Nanobody variants against a TerB family tellurite resistance protein

The target was a TerB family tellurite resistance protein from Parabacteroides, possibly a single domain of it: MLKRDFILVQIEELTKVVLQIIMNRNTNAARHTPELIQTVYSSLKLDRPTLMTVQPEELIRQLDSDDNGGIPRLEIAVKTLIEESYLYPDEEQAMLQKAKTLLEYIQTHDNTFSLERVNMLDELERRIL

The starting nanobody, numbered sequentially along its chain: EVQLVESGGGLVQAGGSLRLSCAASGFTVDNNPFDWYRQAPGKQRVVVASIIGKIAILYSNSVKGRFTISRDNAKNTVYLQMNSLKPEDTAVYYCAAYEVNVRGYTATAYWGQGTQVTVSS

Co-folded model of the target and the binder:
Amino acid sequence: MLKRDFILVQIEELTKVVLQIIMNRNTNAARHTPELIQTVYSSLKLDRPTLMTVQPEELIRQLDSDDNGGIPRLEIAVKTLIEESYLYPDEEQAMLQKAKTLLEYIQTHDNTFSLERVNMLDELERRIL
Amino acid sequence: EVQLVESGGGLVQAGGSLRLSCAASGFTVDNNPFDWYRQAPGKQRVVVASIIGKIAILYSNSVKGRFTISRDNAKNTVYLQMNSLKPEDTAVYYCAAYEVNVRGYTATAYWGQGTQVTVSS
């Protein structure tokens, strides 16, 4: 498998996991959600403490794997962090604020327009106090 | 038209085994996430096993080591092998599929009709 094909396949598969987390939340059948979240983080070789404390530029470098996949992988991690915030009410606002910071960095450093990213930022604004 | 048809339920003694099948038409099981749920009398429907692409196979703690989810792409069918069955596994079992549009970041859920599994002591 070429490196380019690997990142596309990885992003596609992880997106399916994130969509499952979202669907589970909406159906009251979310018993697998912590394990699905850990599956995403583990697949990215990342953890929540690193995601919460490391600056966006360095996160992108860590996630890049020499295939220019840093930004798309960080977007997956941010989507996962947003969904994880529903599980921890006491940490929710800090997690959402970090997700916003990361998405704003991606928006200013990615030449590709993403309607999905705009919609996520709008949703974050509604949830942040 | 998307259809999911469960089969393989029935009455079984504790310690026994059953294999549930969920035959899909109108979409491809290989490309889409798939769950088995169960609903015990008076309880909410809960997920027991999930298969999501090539990256995630998950089980609830109550069935780990006893149940195995799998799929057969040639038959467009998903299975739940249930071994070492206990009376507390008695429930209606449902398959659920999620037709995923990765580019559009959307998914649509489809449900089967359910199949009864009864485990006697």

Each reported effect rests on a computed assessment of a predicted complex, so neither structures nor outcomes were measured.

1. With the starting design as the baseline, A107M raised predicted affinity for the target. In CDR3, the alanine had reached only target M23, whereas methionine also lay against L19 and Q20. The longer, flexible side chain probably helped by covering more of this largely nonpolar stretch of helix. The variant became the running best.

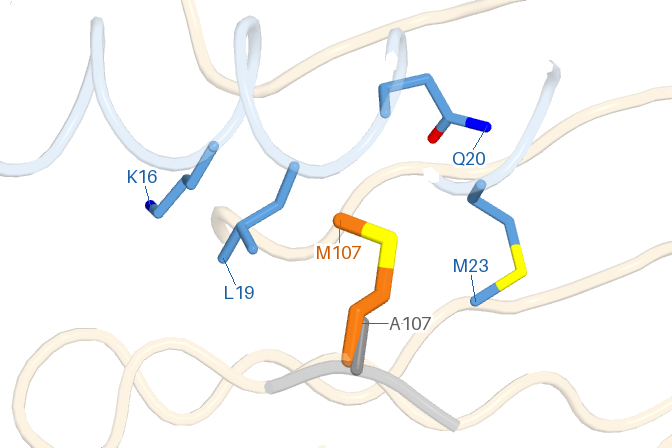
A107M beside target K16, L19, Q20 and M23, with the old side chain in gray, the new one in orange and target residues in blue. Here and below, any dashes link polar atoms that lie close in one sampled model; the text goes by what most predictions agree on, which may be fewer bonds.

2. For P33N/V100L/Y105F, predicted binding was higher. The CDR1 proline had only grazed target Q20, while asparagine formed hydrogen bonds to Q20 and the backbone of K16. In CDR3, L100 added target L19 to the valine's contact with K16. F105 kept the tyrosine's contacts with target T15, L19, I22, K79 and E116 and added V18, although binder I55 lost target V17. Both new hydrogen bonds and fuller nonpolar packing may have contributed, but this variant could not separate them. All three replacements were carried forward.

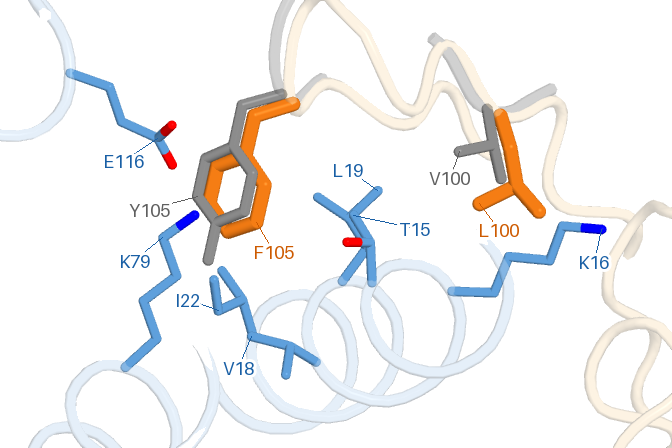
Y105F and V100L with target T15, K16, V18, L19, I22, K79 and E116.

3. K54Y, in CDR2, had a neutral influence on modelled binding. Lysine and tyrosine both made a backbone hydrogen bond to target E13, which may explain why the side chain could be exchanged. New contacts from binder V46 to target R31 and from binder I55 to target E13 and L14 brought no evident benefit. The running best kept K54.

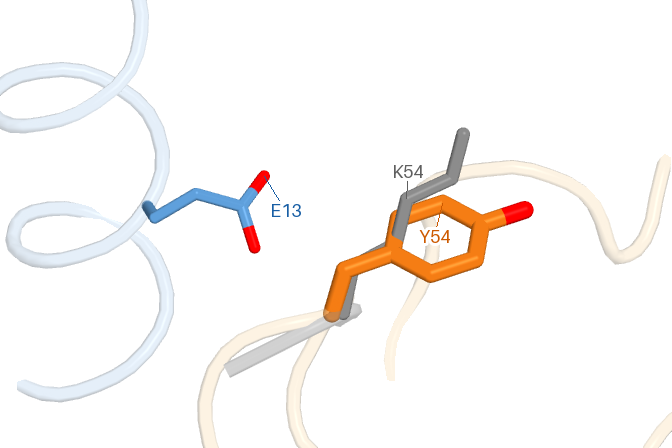
K54Y next to target E13.

4. For the I52W/A109V variant, predicted affinity declined sharply. Binder I52 had sat against target K16, V17 and Q20, and binder A109 against M23. The variant could not be placed reliably on the target, so its contacts were unknown. Tryptophan may have been too bulky for the isoleucine's space, but the valine could also have contributed. Neither was kept.

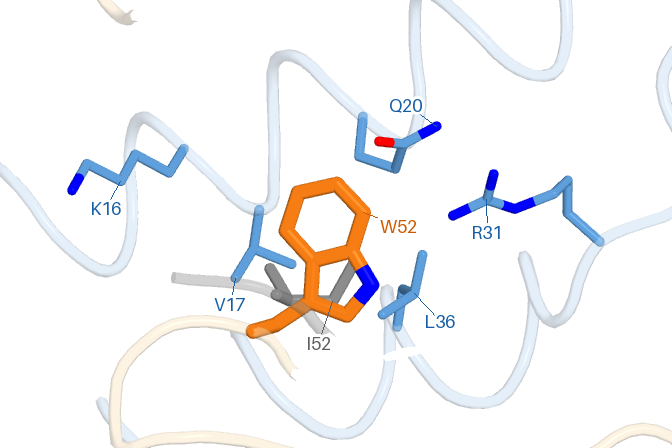
I52W with target K16, V17, Q20, R31 and L36.

5. Relative to the running best, N33P greatly lowered predicted affinity. Restoring proline removed the hydrogen bonds to target Q20 and the K16 backbone, leaving a marginal touch on Q20. Binder Y98 and V102 also lost target Q20 and E12, respectively, while binder K54 and I55 gained some packing. This reversion isolated the value of N33, whose amide can donate hydrogen bonds as proline cannot. N33 stayed.

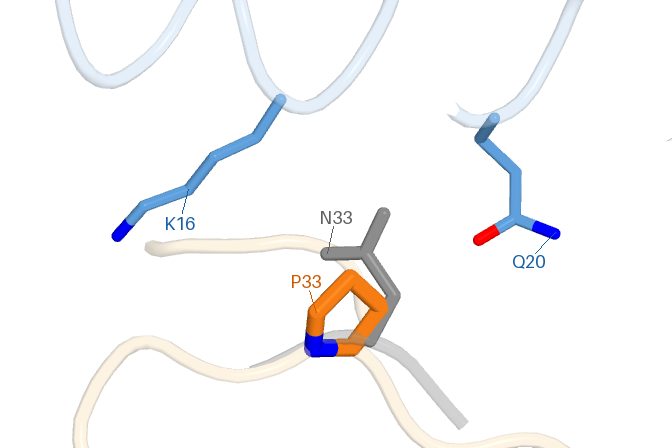
N33P beside target K16 and Q20.

6. For A56L/M107A, computed binding was higher. In CDR2, A56 had made no consistent contact, and leucine reached target T39. Returning to A107 gave up target L19 and Q20 but retained M23. Elsewhere, binder K54 gained packing against target E13, and binder N31 lost its backbone hydrogen bond to K16. Since methionine had helped earlier, leucine was the likelier source of the gain, though it was never tested alone. This variant became the running best.

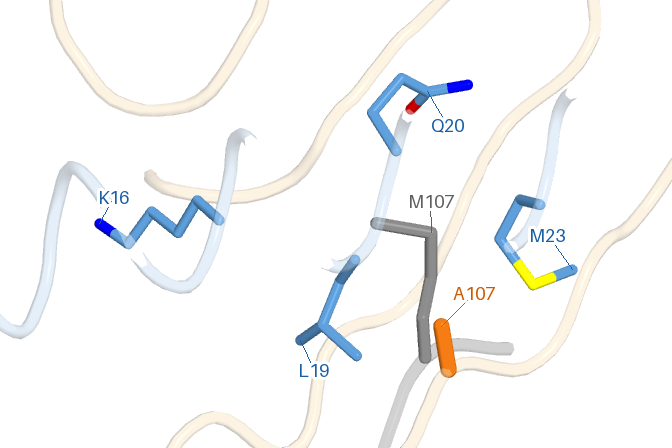
M107A with target K16, L19, Q20 and M23.

7. L100Q, in CDR3, disfavored predicted binding. Leucine had touched target K16 and L19, while glutamine kept only L19 and the nanobody shifted. Binder N32, D35 and Y37 gained hydrogen bonds, but Y98 lost target Q20 and V102 lost target E12 and T15. A polar amide probably suited L19 and the hydrocarbon stem of K16 less well than leucine, which was retained.

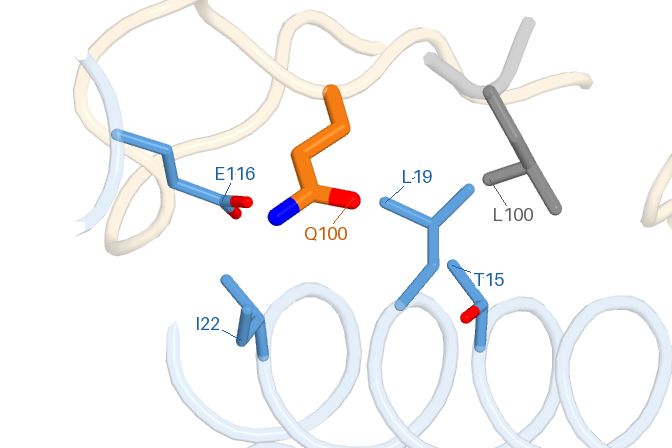
L100Q with target T15, L19, I22 and E116, with the old binder superimposed on the new pose.

8. For the K54N/F105Y variant, expected affinity fell steeply. N54 lost the lysine's backbone hydrogen bond and packing with target E13. The nanobody moved, and Y105 lay against target N119 and M120, away from the phenylalanine's site around V18, L19 and I22. The added hydroxyl may have been unwelcome there, but tyrosine had occupied much the same site in the starting design, and the loss could not be assigned to either replacement. Both were dropped.

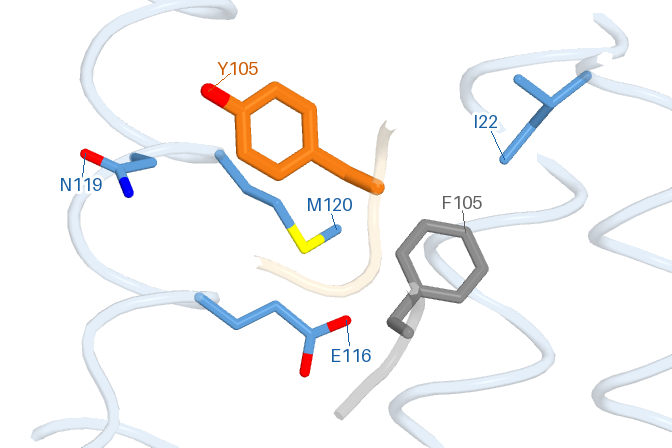
F105Y with target I22, E116, N119 and M120, with the old binder overlaid on the new pose.

9. Against the running best, D35Y/L100R lowered predicted affinity by a wide margin. Binder D35 had only brushed target Q20 and N24, while L100 had rested on target K16 and L19. No trustworthy arrangement of the new complex emerged. Arginine could have brought a positive charge too near K16, or tyrosine could have crowded the interface, but both explanations remained conjecture. The running best was unchanged.

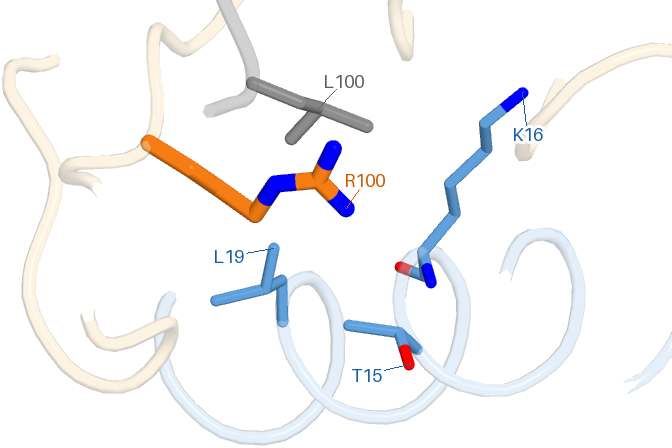
L100R with target T15, K16 and L19, with the variant superimposed on the earlier design's pose.

10. For K54H/L100Y, modelled binding was much lower. Histidine lost the lysine's hold on target E13. Y100 kept target K16 and L19 and formed a hydrogen bond to Q20, but binder N33 lost its bonds to K16 and Q20, and binder I52 lost K16. The larger ring may have displaced N33 from its partners, although the histidine's share was unresolved. Neither replacement was carried forward.

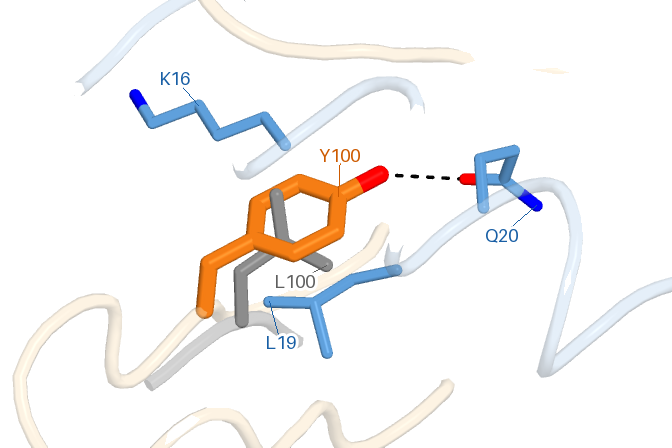
L100Y beside target K16, L19 and Q20.

11. V102Y, in CDR3, strongly disfavored predicted binding. Tyrosine met the same target residues as valine, E12, T15 and K16, while framework V46 and V47 gained contacts with target N28 and A29. The contacts did not explain the decline. V102 was retained.

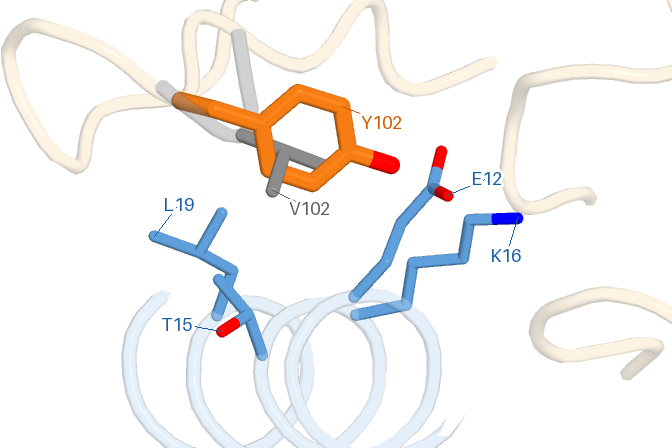
V102Y with target E12, T15, K16 and L19.

12. For the N31V/I52L/Y98R variant, computed affinity declined severely. Binder N31 had made only slight contact with target K16, but I52 had covered target K16, V17, Q20 and L36, and Y98 had lain across Q20 and M23. The new complex was too uncertain for its contacts to be read. Altered branching at binder position 52 or the exchange of a ring for a charge at 98 were plausible causes, neither tested alone. The variant was set aside.

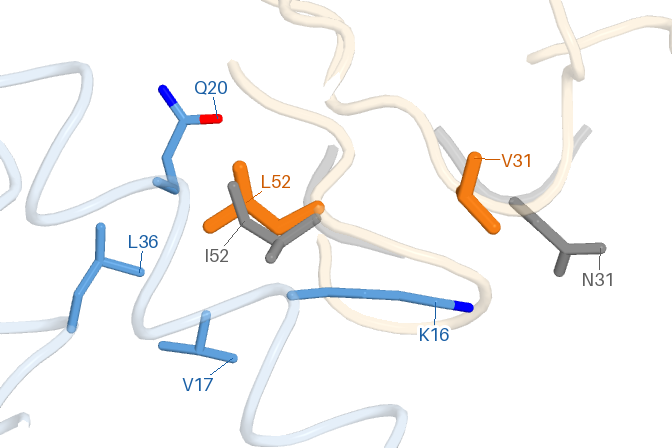
I52L and N31V with target K16, V17, Q20 and L36, with the variant overlaid on the earlier design's pose.

13. With the running best as the baseline, N31R/D35T/I52M greatly reduced predicted affinity. Binder R31 made a backbone hydrogen bond to target K16, and T35 only skimmed Q20. M52 kept target Q20 and L36 but lost K16 and V17. Binder L56 picked up V17, while K54 lost its packing against E13. Isoleucine's branched shape may have fitted the helix better than methionine, though the other replacements could have shared the blame. None was kept.

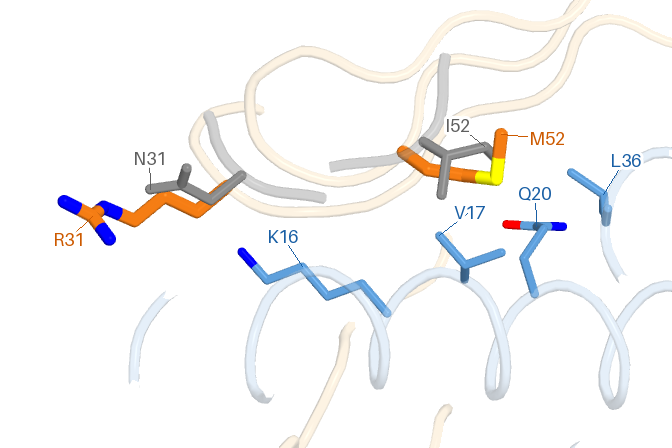
I52M and N31R with target K16, V17, Q20 and L36.

14. For N31E/L58Q, predicted binding was about steady. Binder E31 formed a salt bridge with target K16 but also approached the negative charge of target E13. Q58 kept target L36 and lost the leucine's contacts with H32 and E35, while binder Y98 gained a hydrogen bond to target R31. These changes may have cancelled, or each may have mattered little. The running best stayed as it was.

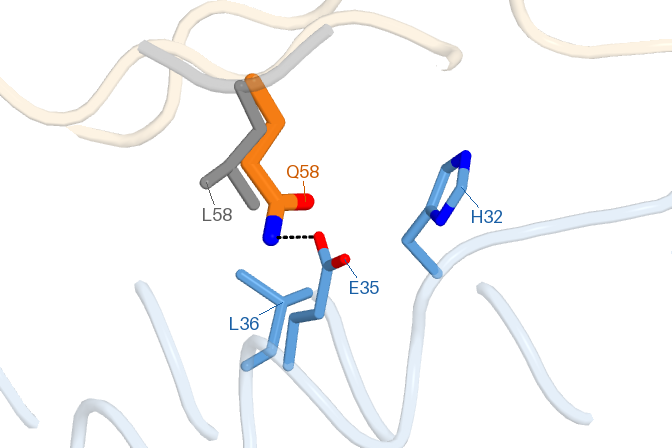
L58Q beside target H32, E35 and L36.

15. Y59G, in CDR2, had an essentially neutral influence on modelled binding. Both residues made only glancing contact with target H32, which suggested that the ring contributed little to the interface. Binder Y98 again gained a hydrogen bond to target R31 without evident benefit. The replacement was not carried forward.

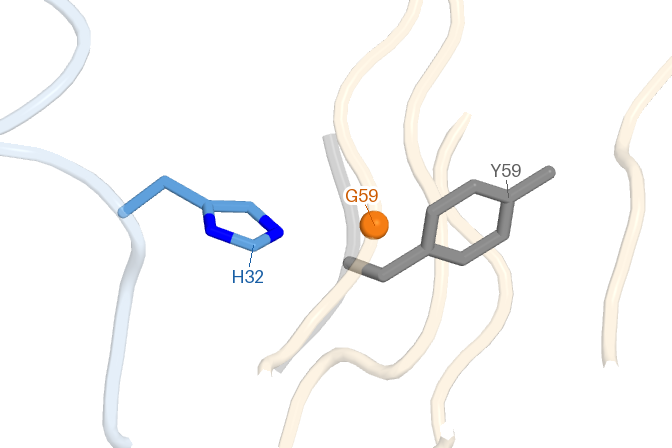
Y59G next to target H32.

The best design overall was variant 6, which differed from the start by P33N/A56L/V100L/Y105F. It was predicted to bind far better than the starting nanobody, with a confidently modelled interface.

Its sequence was: EVQLVESGGGLVQAGGSLRLSCAASGFTVDNNNFDWYRQAPGKQRVVVASIIGKILILYSNSVKGRFTISRDNAKNTVYLQMNSLKPEDTAVYYCAAYELNVRGFTATAYWGQGTQVTVSS

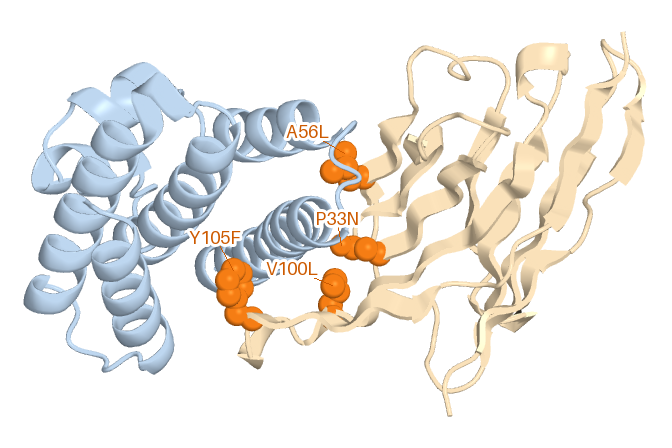
The whole final complex, with the target in pale blue, the binder in pale orange and side chains that differ from the start as orange spheres.

The predictions favored a binder that covered the target helix from E12 to M23 with mostly nonpolar side chains and a well-placed amide. That amide, binder N33, had the clearest support, forming hydrogen bonds to target Q20 and the K16 backbone. In CDR3, leucine was preferred to glutamine at position 100, over target K16 and L19, and valine was strongly preferred to tyrosine at 102. Binder F105 lay among target V18, L19 and I22, and Y98 covered Q20 and M23, though neither ring was tested alone. Position 107 accepted alanine, but methionine helped when isolated and was never combined with L56.

In CDR2, the favored design placed I52 against target K16, V17, Q20 and L36, with L56 and L58 reaching the helix from H32 to T39. Position 54 kept its backbone bond to target E13 as either lysine or tyrosine. Framework V47 and W111 added contacts with target H32 and T27.

The predictions argued against proline at binder position 33, glutamine at 100 and tyrosine at 102. Every variant that replaced I52 or D35, put arginine or tyrosine at 100, or put asparagine or histidine at 54 also fared far worse, always alongside other replacements. Binder Y59G and N31E/L58Q were tolerated, but extra hydrogen bonds did not rescue variants that lost contacts along the target's E12 to M23 helix.